# Reading a nanobody's interface with a KTSC domain

A glutamine sits at the end of an alanine-rich helix, a long polar side chain among mostly nonpolar neighbours. It marks the binding site on our target, a KTSC domain-containing protein from Hymenobacter.

Target sequence: MQRRPVRSTSLKAVGYEAATQTLEIEYRHGGLVRYAGVPAAIHAALLQLPNKALFVEQVLERGYEREQVRG

Starting nanobody (VHH): QVQLQESGGGSVQAGGSLTLSCAASGYTSSILVMGWFRQAPGKENEGVAAIIIRTGAKTYADSVKGRFTISRDNAKDTVYLRMNSLKPEDTAIYYCASLRRYSTSIEGFDYWGQGTQVTVSS

Modelled complex:
């Protein structure tokens, strides 16, 4: 999955694949997490908001199935 | 389906304060996030503050932390942005926006107000 750098203290990059509704979060400390069933609107809102880590915690972690891909 | 109406904009001297209001109407129960965005002349639209409706969690752009406060009145479906210690750099059109839980928009926030002008003079 192609990932795009983001401006965040803890997040390094975000990837999204609309065909599979899969969103990936790459952390600056090396972790990689994948969320399933994420609508395009949620991905776009993540990119628009000023504190992306909070959005991950409050929206993604609470609303979508999560897979730790890399530690 | 959702209508947003901003108010409270105006002109103020640097160091002053303003409070913006955003009243939501229509099918407001589907709203996941409400936020404030701003656009200054010649600049891209910038997210300023947002509130997660379900949890009350709040987020702010670094440029406004400690000066701006977002809050919400559940009984009125109204979100506020209290802006203190205003600077000329805060001059912009401020937009209220909402993100619905099941939005099909590819552009993120799917309902926007008309905008309210904030002008901060030296």
């Amino acid at each position: 999955m192609q990932r795009r750098p983001v401006r965040s203290t803890s997040l390094k990059a975000v990837g999204y694949e609309a065909a599979t509704q899969t969103l990936e979060i790459e952390y600056r400390h090396g972790g990689l997490v994948r969320y399933a069933g994420v609508p395009a609107a949620i991905h776009a809102a993540l990119l628009q908001l000023p504190n992306k880590a909070l959005f991950v915690e409050q929206v993604l972690e609470r609303g979508y199935e999560r897979e730790q891909v890399r530690g | 389906q959702v209508q947003l109406q901003e108010s409270g904009g105006g002109s103020v001297q640097a160091g002053g304060s303003l409070t913006l209001s955003c009243a939501a109407s229509g099918y407001t129960s589907s709203i996941l996030v409400m936020g404030w965005f701003r656009q200054a002349p010649g600049k891209e639209n910038e997210g300023v503050a947002a509130i997660i409706i379900r949890t009350g969690a709040k987020t702010y752009a670094d440029s406004v932390k400690g000066r701006f406060t977002i809050s919400r009145d559940n009984a009125k479906d109204t979100v506020y942005l209290r802006m203190n210690s205003l600077k000329p750099e805060d001059t912009a059109i401020y937009y209220c926006a909402s993100l619905r839980r099941y939005s099909t928009s590819i552009e993120g926030f799917d309902y926007w107000g008309q905008g309210t002008q904030v002008t901060v003079s030296s």

Nothing here is measured: all structures and effects on binding are computed. Numbering runs sequentially along each chain rather than by an antibody scheme. Residues belong to the nanobody unless called the target's.

In the starting model, target Q48 lies against framework residue F37 and hydrogen-bonds to the CDR3 backbone. CDR3 also covers target A41, I42, A45 and L49, while CDR2 meets the stretch from target P50 to R62. Each mutant is built on, and compared with, the best design so far: the parent.

## The CDR2 and CDR3 footprints

In which direction does T59->Q/F109->V push binding?

Result: Sharply downward, by prediction. In the parent, T59 of CDR2 rests against target P50, N51 and L54 and hydrogen-bonds to the target N51 backbone. F109 of CDR3 covers target A45 and L49. The mutant has no reliable pose. Glutamine may be too long or valine too small, but we cannot separate their effects.

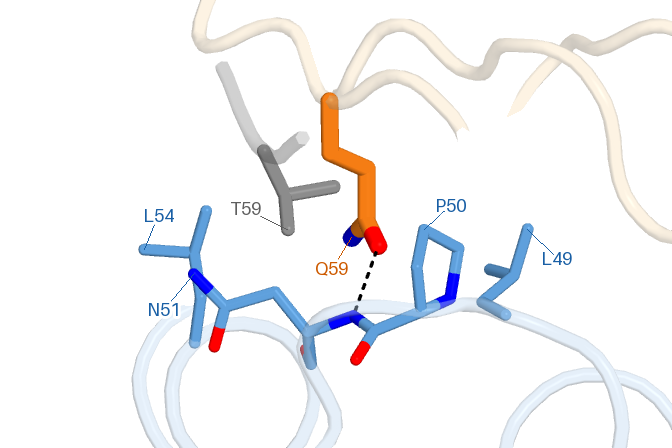
T59->Q with target L49, P50, N51 and L54, showing the old side chain in gray, the new in orange and the target in blue. Throughout, dashed lines are the polar contacts of just the one model drawn; a bond that most other predictions lack is treated as absent in the text.

Does L99->I/I106->V make the nanobody bind better?

Result: No, predicted binding stays about the same. In CDR3, L99 touches target A41, I42 and A45, whereas isoleucine keeps only the first. Position 106 grazes target A40 and A44 either way. CDR2 contacts shift too, with T59 trading some packing for a hydrogen bond to the target P50 backbone. Gains may offset losses, and the parent stays.

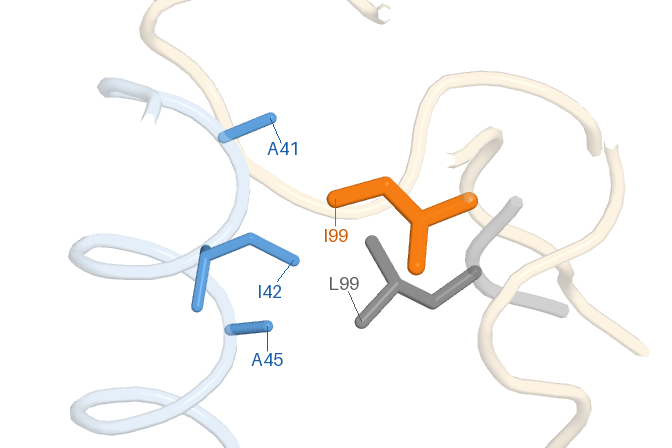
L99->I with target A41, I42 and A45.

Which binds more strongly, Y102->G/G108->A or the parent?

Result: The parent, by a wide predicted margin. Both positions lie in CDR3, where Y102 has no lasting target contact and G108 skims target A41, A44, A45 and Q48. The mutant cannot be placed with confidence. An added methyl may crowd the helix, or the new glycine may loosen the loop.

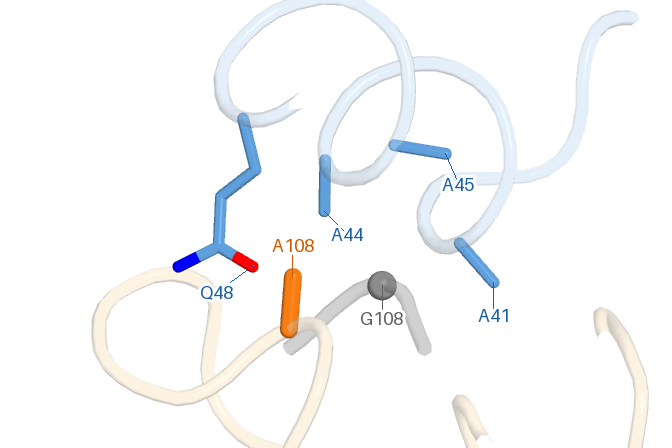
G108->A beside target A41, A44, A45 and Q48.

Is I52->R/S103->G a gain, a loss or a wash?

Result: A large predicted loss. I52 in CDR2 lies against target Q58 and V59, while S103 in CDR3 only brushes target P39 and A41. No dependable pose emerges. A long, positive arginine may suit this patch poorly, with target R62 nearby, though the pair does not isolate it.

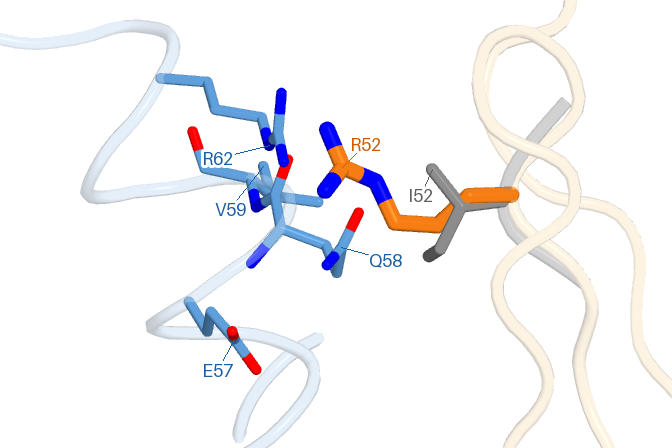
I52->R laid onto the parent's pose, with target E57, Q58, V59 and R62.

Is T59->A/S103->W a good or bad idea for binding?

Result: A bad idea; predicted binding drops. Alanine removes much of the side chain that meets target P50, N51 and L54, and tryptophan adds bulk where serine just reaches target P39 and A41. Either could hurt, and the mutant's pose is too uncertain to tell us more.

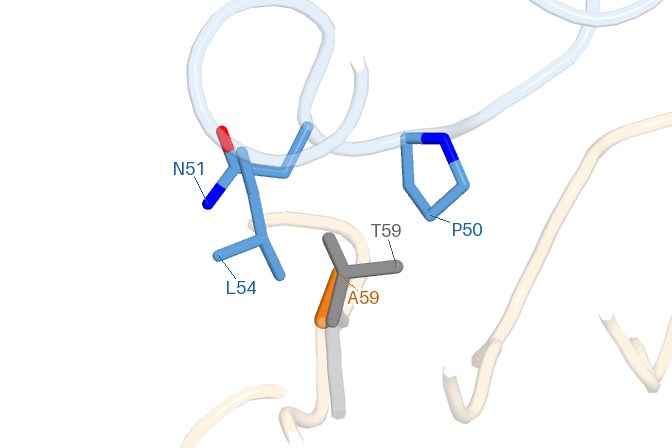
T59->A with target P50, N51 and L54.

Is A50->L/F109->K expected to enhance or reduce affinity?

Result: It is expected to reduce it greatly. A50 in CDR2 scarcely reaches target L49, while F109 covers that leucine and target A45. The mutant finds no convincing pose. Exchanging an aromatic ring for a charge on this nonpolar surface is a plausible cause, although the new leucine may contribute.

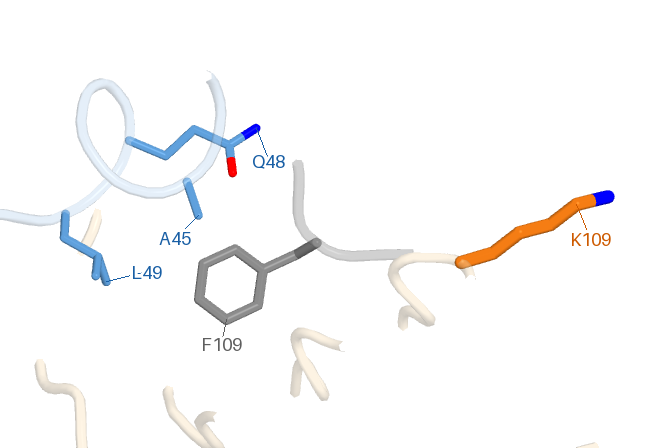
F109->K laid onto the parent's pose, with target A45, Q48 and L49.

Which way does S103->F/S105->F move binding?

Result: Steeply downward in the model. Both CDR3 serines lie near target A41, and S105 makes a backbone-to-backbone hydrogen bond with it. With phenylalanines here, no trustworthy pose remains. The chains run close together at this spot, and large rings may push them apart.

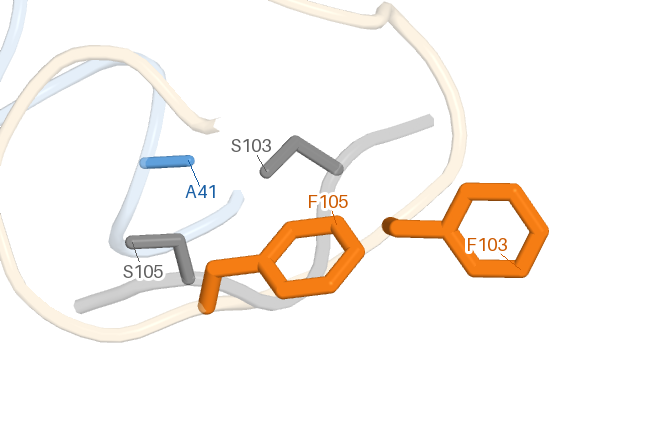
S103->F/S105->F beside target A41.

## The target's loop from L49 to N51

Does A50->W improve binding?

Result: Yes, predicted binding goes up. Where alanine only grazes target L49, tryptophan packs against target L49, P50, L54 and F55 and hydrogen-bonds to the target P50 backbone. The indole offers a broad nonpolar face and an NH donor, and this patch seems to use both.

Framework residues F37 and A61 also gain contact with target L49 and P50 respectively, while I52, T55 and T59 give up some packing. Since this substitution stands alone, it earns the credit. The mutant becomes the parent.

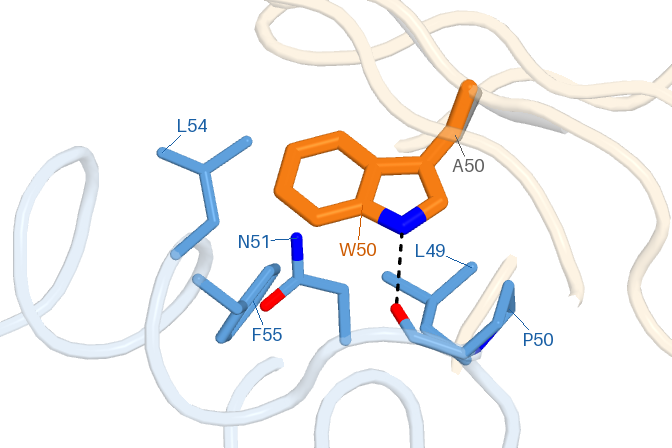
A50->W with target L49, P50, N51, L54 and F55.

## CDR3 along the target's A40 to Q48 helix

How does S105->N/I106->P rank against the parent?

Result: The mutant is predicted to bind more strongly. S105 loses its backbone bond to target A41 on becoming asparagine, and proline touches target A40 more lightly than I106 does. L99 also slips off target A45, so the contacts do not explain the gain. Proline may stiffen CDR3 in a useful shape, but neither substitution is tested alone. Both carry forward.

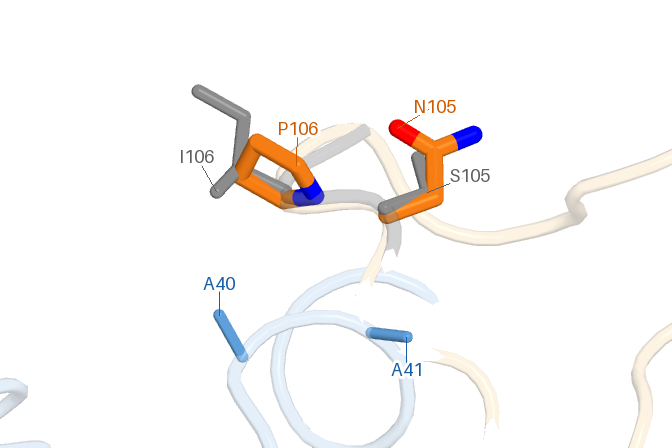
S105->N/I106->P with target A40 and A41.

And L99->V: gain, loss or wash?

Result: A heavy computed loss. In this parent, leucine reaches target I42 and F55. Valine, a carbon shorter, meets only target A41, and the nanobody's A61 loses target P50. Side-chain volume may matter here, since the larger isoleucine is tolerated in the starting design despite also meeting only target A41.

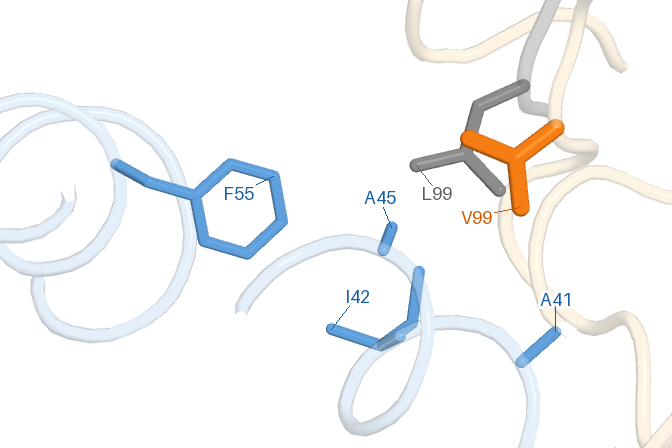
L99->V with target A41, I42, A45 and F55.

Is I53->M/S103->G good or bad for binding?

Result: Good; predicted affinity rises. Position 53 in CDR2 has no stable target contact before or after, and position 103 still brushes target P39 and A41. The changes appear elsewhere: L99 regains target A45, while R101 hydrogen-bonds to the target V59 backbone and meets target G63.

Glycine may let CDR3 settle, though methionine could contribute, and both carry forward. The earlier loss with I52->R/S103->G now looks more attributable to arginine, albeit in a different parent.

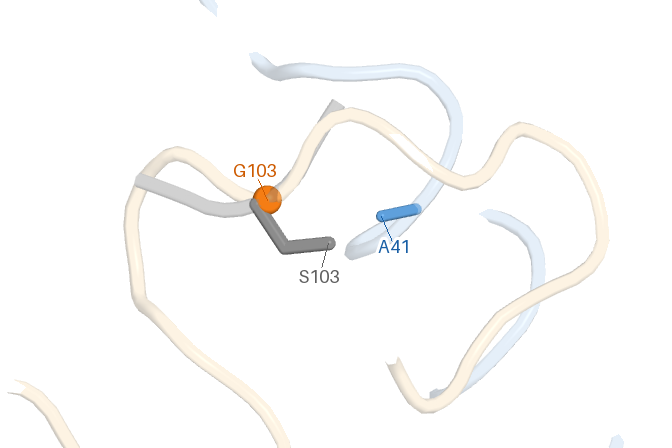
S103->G beside target A41.

## The target's surface from Q58 to Y64

Should we expect T55->I to raise or lower affinity?

Result: Affinity is expected to fall a long way. The CDR2 threonine hydrogen-bonds to target Q58. Isoleucine has no hydroxyl and leans on target R62 instead, while R101 loses its bond to target V59 and its packing against target G63 and Y64. The small polar contact may help position this whole edge.

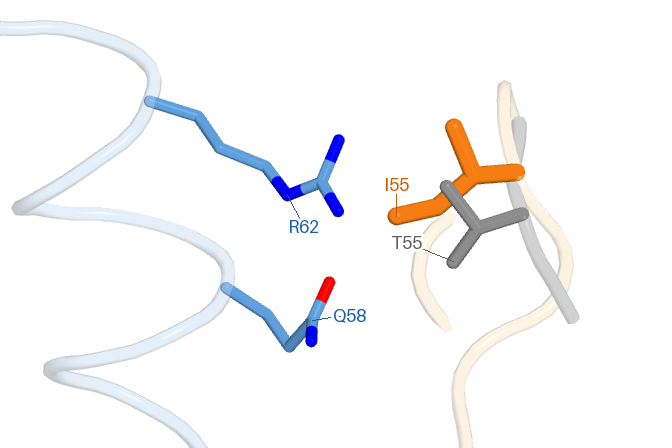
T55->I with target Q58 and R62.

Where does T55->D/R100->K take binding?

Result: Far downward, the model predicts. Aspartate trades the bond to target Q58 for a salt bridge with target R62, while position 100 in CDR3 grazes target I42 either way. R101 suffers the same losses as with T55->I, which points toward position 55 without clearing the lysine. A new salt bridge need not repay what it displaces.

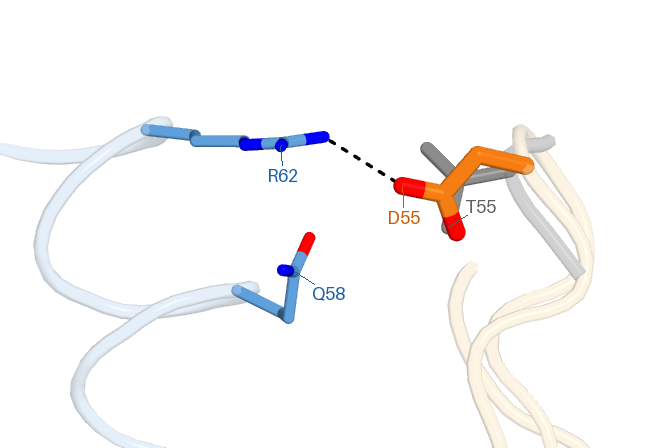
T55->D with target Q58 and R62.

Which holds the target more tightly, R101->D or the parent?

Result: The parent, as modelled. In CDR3, R101 hydrogen-bonds to the target V59 backbone, lies along target G63 and Y64, and bonds to that tyrosine through its own backbone. Aspartate keeps only a faint touch on target Y64, and the nanobody's Y102 loses its packing. The short acid lacks arginine's reach and donor groups, which likely explains the drop.

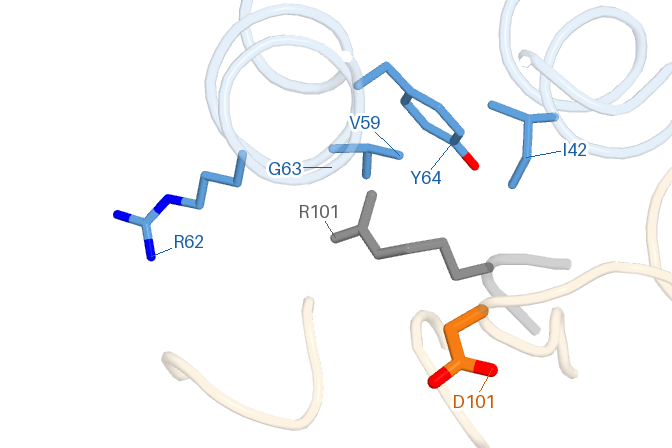
R101->D with target I42, V59, R62, G63 and Y64.

Does Y102->D strengthen binding?

Result: No, computed binding hardly changes. In this parent, the CDR3 tyrosine rests on target P39 and Y64. Aspartate merely grazes target P39, and R101 loses its packing against target Y64. These contacts apparently add little, perhaps because they lie at the rim. The parent stays.

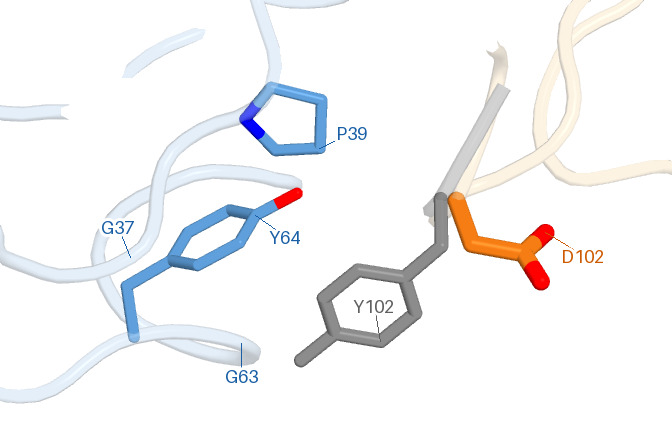
Y102->D with target G37, P39, G63 and Y64.

## The helix face and the outer edge of CDR2

Does L99->Y bring a gain, a loss or a wash?

Result: A severe predicted loss. Leucine nestles among target A41, I42, A45 and F55, whereas the tyrosine mutant has no credible pose. A rigid ring with a polar tip probably overfills a space that valine underfills.

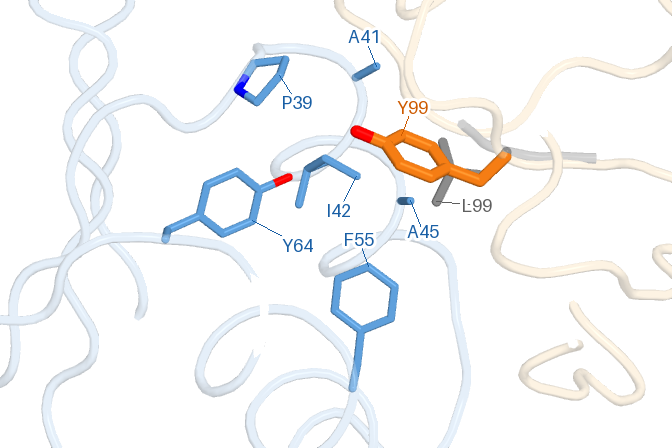
L99->Y laid onto the parent's pose, with target P39, A41, I42, A45, F55 and Y64.

Is R54->S a good idea or a bad one?

Result: Neither, really; predicted binding holds steady. Neither side chain keeps contact with the target at this CDR2 position, which may be why removing the charge matters so little. The parent is retained.

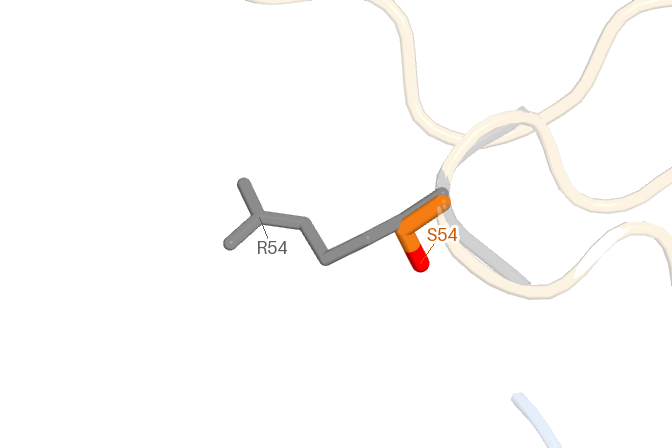
R54->S, with no target residue close enough to draw.

Is G108->Y expected to enhance or reduce affinity?

Result: A large reduction is expected. In CDR3, glycine lies just against target A41, A44, A45 and Q48, and with tyrosine the complex cannot be reliably modelled. There may be no room for a side chain, or the loop may need glycine's backbone freedom. Both readings fit the earlier mutant containing G108->A.

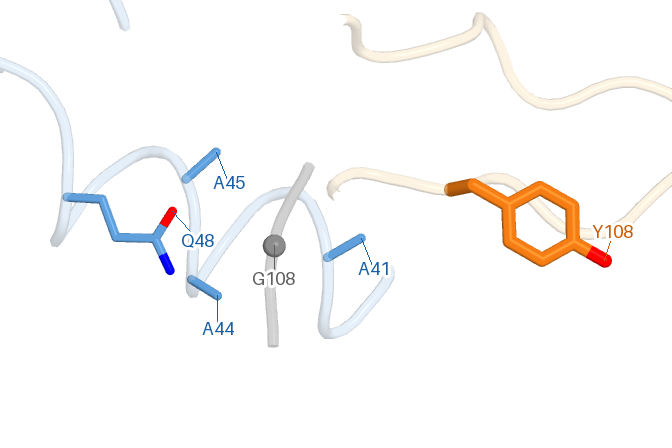
G108->Y laid onto the parent's pose, with target A41, A44, A45 and Q48.

## The whole interface

The best design carries A50->W/I53->M/S103->G/S105->N/I106->P. It is predicted to bind far better than the start, and its interface is modelled with confidence.

Final nanobody: QVQLQESGGGSVQAGGSLTLSCAASGYTSSILVMGWFRQAPGKENEGVAWIIMRTGAKTYADSVKGRFTISRDNAKDTVYLRMNSLKPEDTAIYYCASLRRYGTNPEGFDYWGQGTQVTVSS

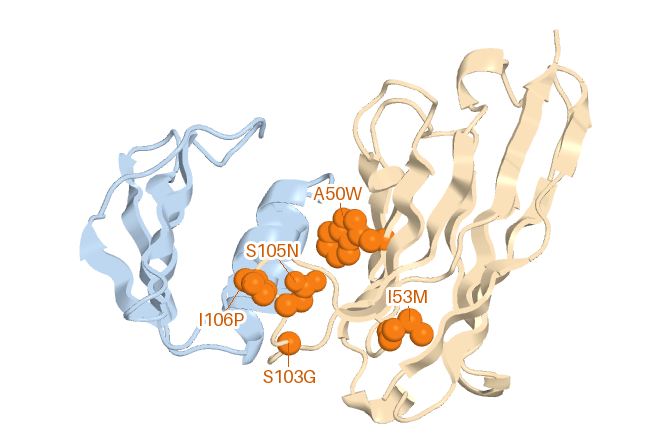
The final complex, with the target pale blue, the nanobody pale orange and side chains that differ from the start as orange spheres.

So what does this target want? The predictions favor a large aromatic with a hydrogen-bond donor at nanobody position 50, against target L49, P50, L54 and F55. They favor a leucine-sized hydrophobe at 99, threonine's hydroxyl at 55 for target Q58, a long donor such as arginine at 101 for the target V59 backbone, and glycine at 108. I52, T59 and F109 look worth keeping, as do M53, G103, N105 and P106, though the evidence for these comes only from paired substitutions.

Positions 54 and 102 each tolerate the substitution tried there on its own. The predictions argue against shrinking or enlarging L99, crowding CDR3 where it hugs the target's alanine-rich helix, and giving up the hydrogen bond to target Q58 for contact with target R62.